# An antibody Fv against an AMP-binding enzyme from *Burkholderia pseudomallei*

Target, AMP-binding enzyme (possibly one domain of it): ICGFRIELGEIEAQLAKVAGVRETVVLARDSGSPAGEKRLVAYYTGNADVAALREQATRHLPAYMVPSAYVRLDAWPLTPN

Starting antibody Fv, heavy and light variable domains: VH: EVQLQQSGAELVKPGASVKLSCKASGYTFPVYTVHWVKQRPGRGLEWIGRILSLRSGVKYNLKFKSKATLTVDKPSSTAYMQLSSLTSEDSAVYYCARQDYEEGSQSMYWGQGTTLTVSS VL: QAVVTQESALTTSPGETVTLTCRSSTGAVTTDNFANWVQEKPRHLFTGLIGGTSNRTPGVPARFSGSLIGNKAALTITGAQTEDEAIYFCALLINDRWVFGGGTKLTVL

Backbone model:
Amino acid sequence: ICGFRIELGEIEAQLAKVAGVRETVVLARDSGSPAGEKRLVAYYTGNADVAALREQATRHLPAYMVPSAYVRLDAWPLTPN
Amino acid sequence: EVQLQQSGAELVKPGASVKLSCKASGYTFPVYTVHWVKQRPGRGLEWIGRILSLRSGVKYNLKFKSKATLTVDKPSSTAYMQLSSLTSEDSAVYYCARQDYEEGSQSMYWGQGTTLTVSS
Amino acid sequence: QAVVTQESALTTSPGETVTLTCRSSTGAVTTDNFANWVQEKPRHLFTGLIGGTSNRTPGVPARFSGSLIGNKAALTITGAQTEDEAIYFCALLINDRWVFGGGTKLTVL
């Protein structure tokens, strides 16, 4: 779990390198499986292409760190921080 | 399916404040935005603002920045809008609309509306 | 300030295809505007139809589709039905703020 949080920041850093990404947050979520398995979902703002996000993650991260879904937000997270 | 239940109608005097609520029930997703919308007869729909469940992401229509304050209570899935310094121009039906950001879908659900009457 | 413009009224007949449009005063509508379409029926019944330009809300009939046509967002009803008589609003995200159009009253005769 602690290692997973550290790895989430690494995933976010890789996704932030893709052209068009402004902000990104990666969360571990229930997969909807009866077994209660977790999966990674990337949320991002900006106009980046999902294919480019997946390619960036696949090329630079271990397979278990590649988000299974990429969701573009139509709302900016609070940015005063 | 998400259902949005808004608080009941309000009759208030000018100068008062009111806090309207919007509770989501059914299957709810933890990453979401709640929008608030004003409807007056003949005036169409006006977007008041929205609040994002990730961080404290509040954005207002500039017209409503001094009128409305948006908050959310994440554990109860309840969004709130406080309207201050009420005048007759604030008499309207107010809606909440919730977008859940579940992967592969763009779902937008609307509440039933709350009628606010500001009467001298 | 940005203005979003819709046809004020349209008339169609059952079984016909009708397209409602949504234009921005600030330029061409793109997927960055996340066009949303909402239907208003009597007694303030609002139903979200389309979000993010083309994504249908679950439970919305398949005859409703969203797209971009000629620098505008568009809502197309393929095979209109009498219960589709309603007011249709679009909303566009412009400069991180949502702007509603004036609404289109669709009459189905």

## The site and the starting contacts

Residues are numbered sequentially along each chain as shown. The poses, and every effect on binding given here, come from a structure prediction model; none was measured in a laboratory.

The target site combines strands, which supply V25, L27, R29, R39, Y43 and A69 to R72, with loops that supply N47, S68, L73 to L78 and N81. It has basic residues (R29, R39, R72), an acidic one (D74) and a greasy stretch around A75, W76, P77 and L78.

In the starting design, heavy-chain F29 lay against target R29 and V31 against Y43. Heavy-chain R50, L52 and R55 covered the stretch from A75 to P77. Heavy-chain Y101 reached L73 and hydrogen-bonded to D74, while E103 formed a salt bridge with R39. On the light chain, D32 paired with R72, F34 sat over R72, L73 and D74, and L93 and W98 both touched D74.

## The CDR-H2 edge, R39 and Y43

The first variant carried heavy-chain R55F and light-chain L93F. It was predicted to diminish binding strongly. R55 had rested on target P77 and L93 on D74, and both substitutions installed a large aromatic ring. The model settled on no reliable pose for this variant, so its contacts cannot explain the loss. The starting design remained the current lead.

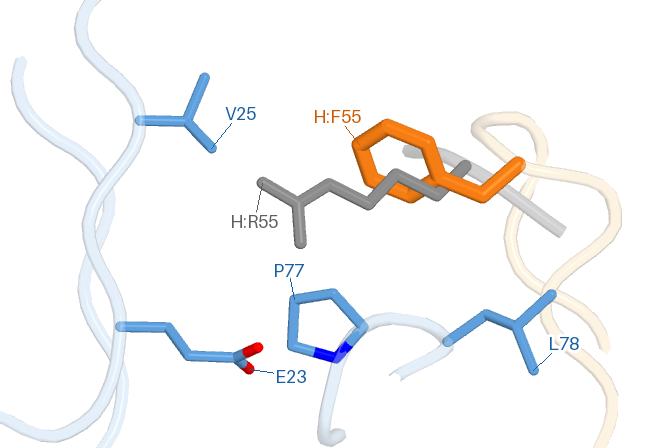
Heavy-chain R55F, with the old side chain in gray, the new one in orange and target residues E23, V25, P77 and L78 in blue; the variant is laid onto the earlier pose. In every panel, a dashed line is a polar contact in that particular model; the discussion ignores those that don't recur across predictions.

The next variant combined heavy-chain S56D/G57P/Q99L. Predicted affinity was lower, and the lead stood. S56 had made no lasting contact, G57 had only grazed P77 and L78, and Q99 had lightly touched D74. The placement was again unreliable, which leaves the cause open.

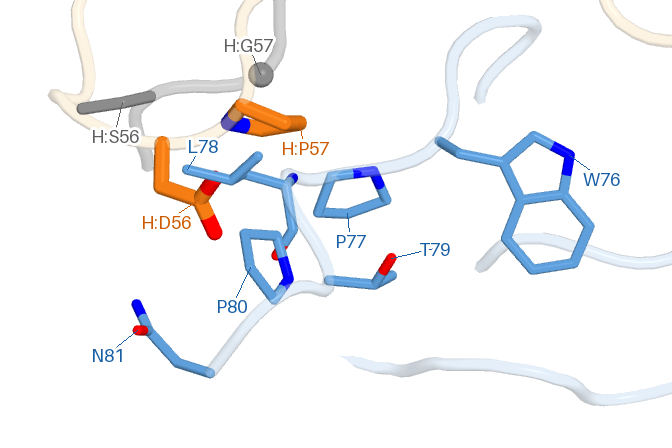
Heavy-chain S56D and G57P near target residues W76, P77, L78, T79, P80 and N81, with the variant laid onto the earlier pose.

Heavy-chain V31L/E103Y followed, and it was predicted to impair binding. L31 kept V31's contact with Y43 and added L73. Y103, however, gave up the salt bridge to R39 and the contact with A69, leaving only slight touches on R29 and V71. Losing an acid that faced a basic residue probably contributed. The starting design was retained.

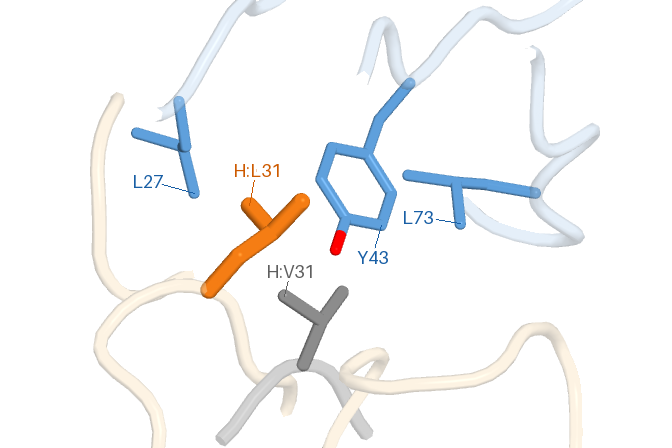
Heavy-chain V31L beside target residues L27, Y43 and L73.

## D74, W76 and the CDR-H1 contacts

Heavy-chain F29S/Q99K and light-chain L93F were then introduced together, and predicted affinity increased greatly. S29 kept little of F29's contact with target R29. K99 formed a salt bridge with D74, where Q99 had made only light contact, and F93 reached W76 as well as D74. Heavy-chain E102 also gained a salt bridge with R29. The new charge pairing at D74 probably helped, though the three substitutions were not separated. All three were carried forward in the new current lead.

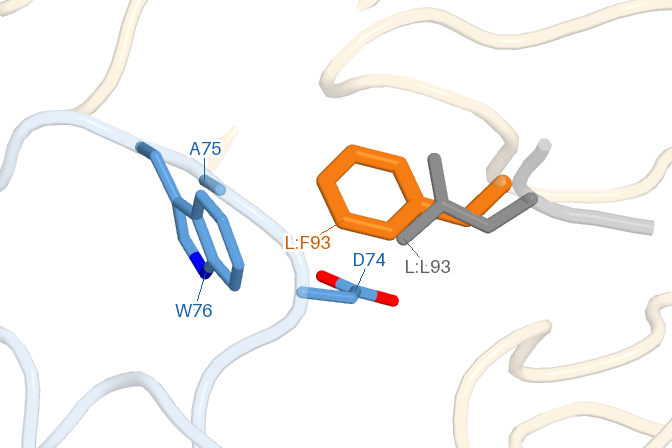
Light-chain L93F with target residues D74, A75 and W76.

On that lead, heavy-chain V31L/T33L was predicted to diminish binding by a wide margin. L31 touched L27 and Y43, and L33 gained L73, yet the whole pose shifted. P30 left R29, R50 left A75, and K99 lost its salt bridge with D74. The bulkier side chains may have displaced the loop at the cost of better contacts. Neither was kept.

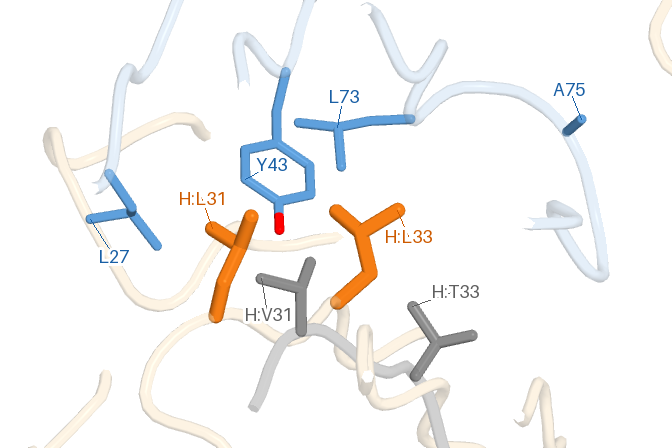
Heavy-chain V31L and T33L around target residues L27, Y43, L73 and A75.

Heavy-chain G57E/Y101P with light-chain F34N brought a large predicted drop in affinity. E57 found a salt bridge with R22 but also sat near the like-charged E23. P101 kept V71 and L73 while losing Y101's contact and hydrogen bond with D74, and N34 exchanged F34's contacts with R72, L73 and D74 for W76. The pose moved, and K99 again lost its salt bridge. Loss of two aromatic side chains near D74 is a plausible reason. The lead was unchanged.

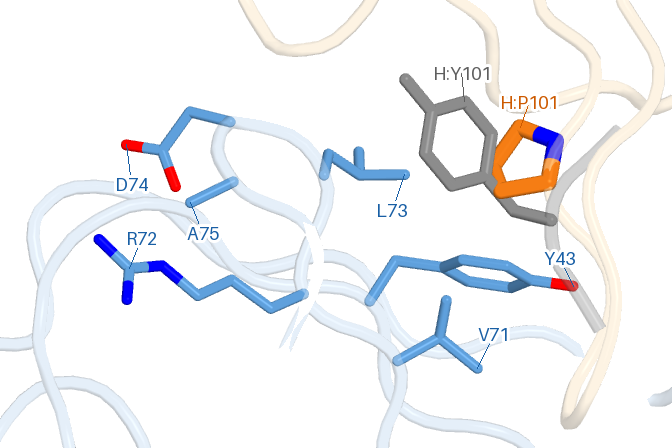
Heavy-chain Y101P and target residues Y43, V71, R72, L73, D74 and A75.

## The greasy stretch and the light-chain face

Heavy-chain V31L/L52W came next, and predicted affinity was far lower. L31 touched Y43, L73 and P77, while W52 replaced L52's contact with L78 by contacts with L73, A75 and P77. Elsewhere, R50 came away from A75 and light-chain D96 from W76. The added bulk may have cost more than its new contacts returned. The lead stayed as it was.

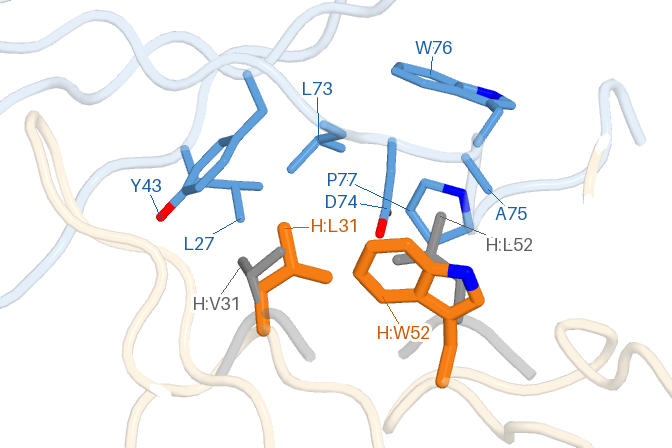
Heavy-chain L52W and V31L with target residues L27, Y43, L73, D74, A75, W76 and P77.

In light-chain D32S/F34D/F93I, binding was predicted to be greatly impaired. S32 swapped the salt bridge with R72 for a hydrogen bond to N47. D34 replaced an aromatic ring with a negative charge close to D74, and I93 still touched D74 and W76. The pose shifted, and heavy-chain Y101 and light-chain W98 both lost D74. Repulsion between the two acids is a likely contributor. None of these substitutions was adopted.

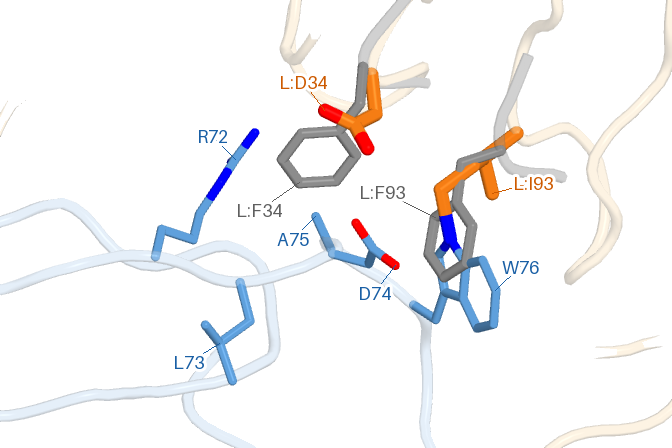
Light-chain F34D and F93I near target residues R72, L73, D74, A75 and W76.

Heavy-chain R50K/E102D with light-chain F93H was predicted to diminish binding. K50 lost the hydrogen bond that R50's side chain made to the backbone of W76, and kept only light contacts. D102 preserved the salt bridge with R29, whereas H93 held D74 but not W76. The weakened hold on W76 may explain the result. The lead was kept.

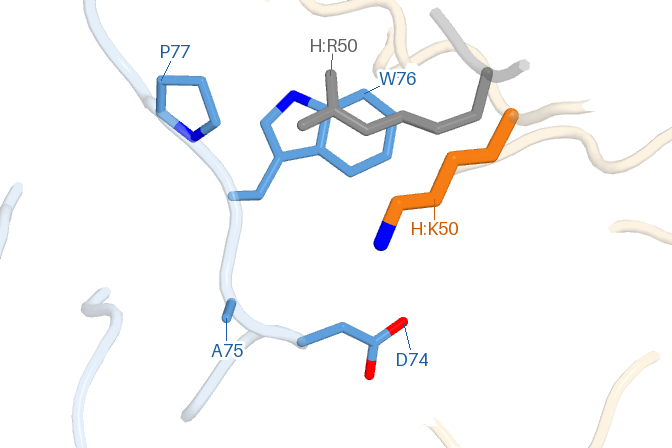
Heavy-chain R50K with target residues D74, A75, W76 and P77.

With heavy-chain L54I/R55Q and light-chain F34L, predicted affinity decreased. I54 held V25 more loosely than L54 had, and Q55 touched L78 instead of T79 and P80. L34 kept D74 but lost R72 and L73, and F93 no longer reached D74. Replacing the aromatic F34 with a smaller side chain probably thinned the contact there. The lead did not change.

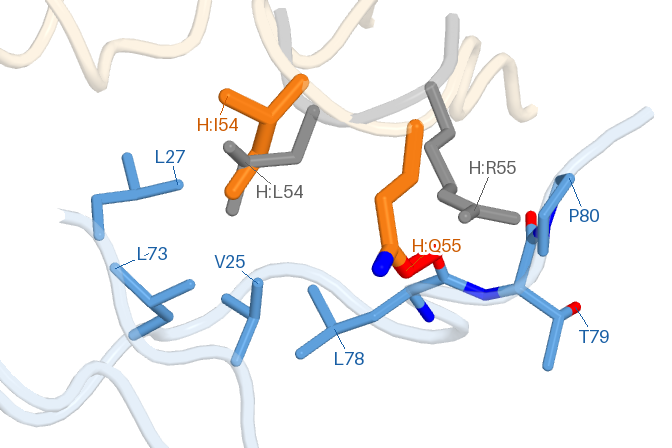
Heavy-chain R55Q and L54I beside target residues V25, L27, L73, L78, T79 and P80.

Heavy-chain T33N with light-chain T31N/F34S was predicted to impair binding severely. T33 and T31 had made only minor contacts, with A75 and R72, and their replacements made no steady ones. S34 lost everything F34 had held, while heavy-chain R50 and light-chain D96 lost A75 and W76. The missing aromatic ring is the clearest candidate cause. The lead survived.

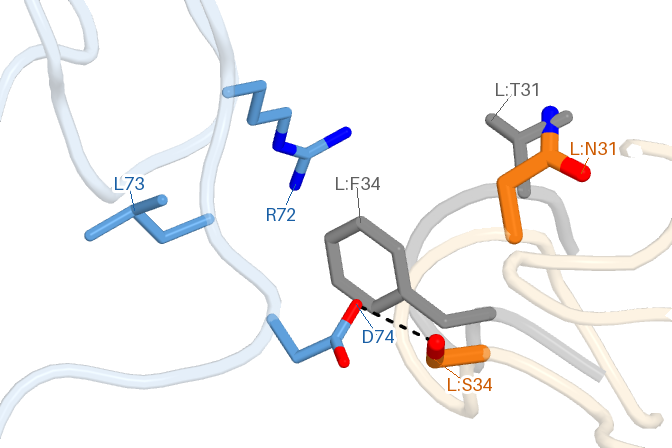
Light-chain F34S and T31N with target residues R72, L73 and D74.

## The charge at D74 and the outer CDR-H2 positions

Heavy-chain L52F/S56N/K99Q also had lower predicted affinity. F52 moved from L78 to L73 and A75, and N56, like S56, had no steady contact. Q99 lost the salt bridge with D74 and retained only a light touch. The neutral side chain facing an acid probably hurt. The lead kept L52, S56 and K99.

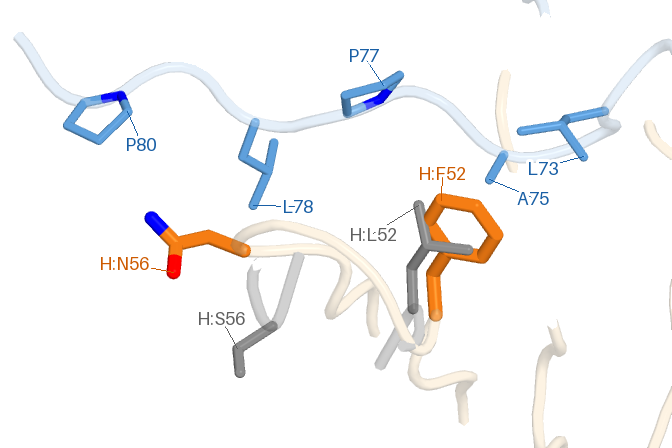
Heavy-chain L52F and S56N near target residues L73, A75, P77, L78 and P80.

Heavy-chain R55F/S56D was predicted to improve binding. R55 had touched T79 and P80, but F55 showed no steady contact, nor did S56 or D56. The listed contacts therefore do not explain the gain. R55F had appeared earlier in a losing pair and S56D in a losing trio, so their effects seem to depend on the surrounding design. Both joined the current lead.

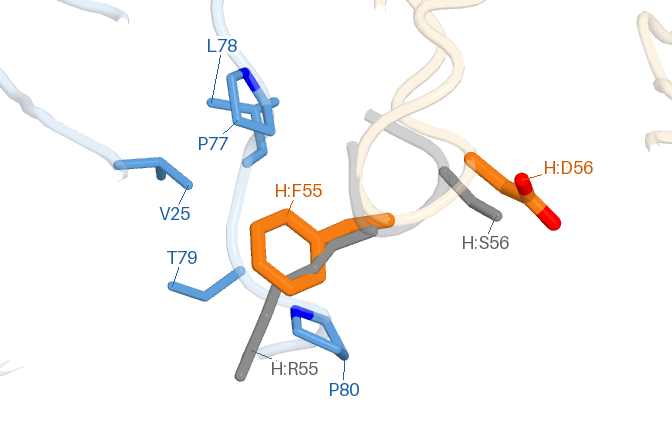
Heavy-chain R55F and S56D with target residues V25, P77, L78, T79 and P80.

Next came heavy-chain T28L with light-chain R97L/W98R, and predicted affinity was higher. Neither position 28 nor position 97 had a steady target contact before or after. R98, in contrast, exchanged W98's contact with D74 for a salt bridge. Heavy-chain L52 also gained A75, and F55 gained V25. The opposite charges at D74 offer a reasonable explanation, although the three were tested together. All were carried into the new lead.

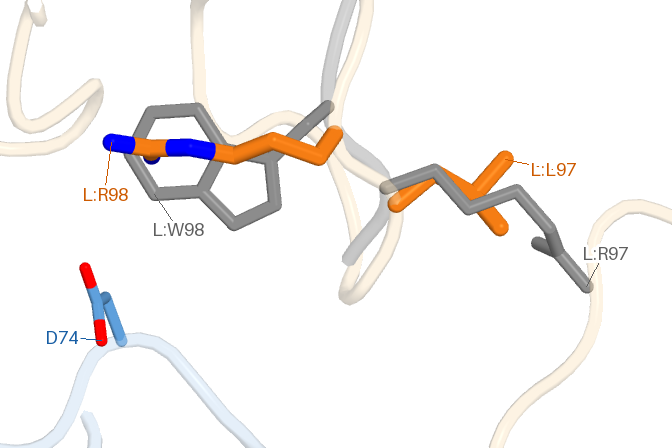
Light-chain W98R and R97L at target residue D74.

## E103, R72 and the contacts with W76

Heavy-chain E103L with light-chain D32S/F34L was predicted to diminish binding sharply. L103 moved from A69 to V41, S32 lost the salt bridge with R72, and L34 made no steady contact. The pose shifted, and R50 lost both A75 and its hydrogen bond to the W76 backbone. Removing the acid opposite R72 probably contributed. The lead was left intact.

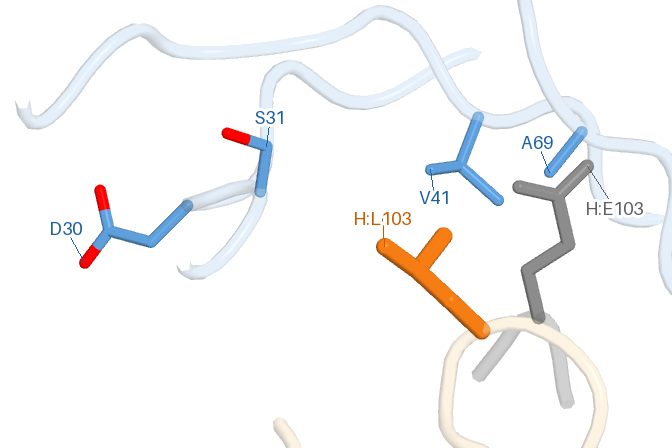
Heavy-chain E103L with target residues D30, S31, V41 and A69, the old binder laid onto the new pose.

Heavy-chain K99I with light-chain F93I/D96G was likewise predicted to impair binding, though less severely. I99 lost the salt bridge with D74, I93 kept D74 but lost W76, and G96 lost the side-chain hydrogen bond to the backbone of W76. New contacts from V31 and F34 to L73 did not make up for this. Loss of polar and charged partners is the likeliest reason. The lead stood.

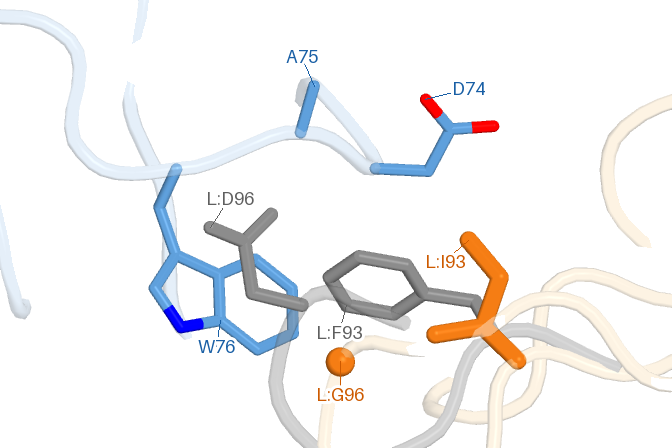
Light-chain F93I and D96G near target residues D74, A75 and W76.

## The final complex

The best design overall was the lead that had gained heavy-chain T28L and light-chain R97L/W98R. Its predicted affinity was far higher than that of the starting design, from which it also differed by heavy-chain F29S/R55F/S56D/Q99K and light-chain L93F.

Final antibody Fv, heavy and light variable domains: VH: EVQLQQSGAELVKPGASVKLSCKASGYLSPVYTVHWVKQRPGRGLEWIGRILSLFDGVKYNLKFKSKATLTVDKPSSTAYMQLSSLTSEDSAVYYCARKDYEEGSQSMYWGQGTTLTVSS VL: QAVVTQESALTTSPGETVTLTCRSSTGAVTTDNFANWVQEKPRHLFTGLIGGTSNRTPGVPARFSGSLIGNKAALTITGAQTEDEAIYFCALFINDLRVFGGGTKLTVL

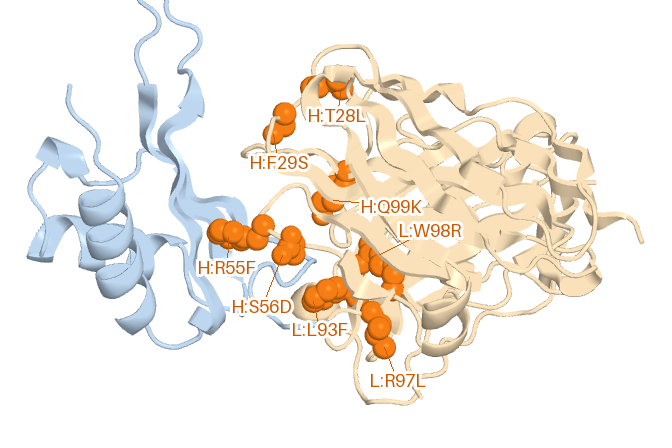
The whole final complex, with the target in pale blue, the binder in pale orange and the side chains that differ from the start as orange spheres.

## What this target wants from a binder

The predictions favored positive charge around target D74. Heavy-chain K99 and light-chain R98 both formed salt bridges there in the final model, and neutral replacements of K99 accompanied losses. Y101 added a hydrogen bond to D74, and the one variant that removed it fared much worse.

The target's arginines called for acids: light-chain D32 for R72 and heavy-chain E102 for R29. Both variants that lost D32 did much worse. E103 also seemed worth keeping, even after its main contact became A69 rather than R39.

Light-chain F34 looked best left aromatic, since asparagine, aspartate, leucine and serine all appeared in losing variants. Around W76, the predictions favored light-chain F93 and D96 with heavy-chain R50, the last two through side-chain hydrogen bonds to its backbone.

At heavy-chain V31, T33 and L52, larger side chains often gained contacts but never came with a predicted improvement. F55 eventually covered V25, P77 and L78, yet its value depended on context.

These lessons carry a shared doubt: every variant combined at least two substitutions, so no single one was proven responsible. The safest reading is to preserve the charge pairs and the F34 ring, and to avoid acids near D74, extra bulk in CDR-H1 and changes that loosen the hold on W76.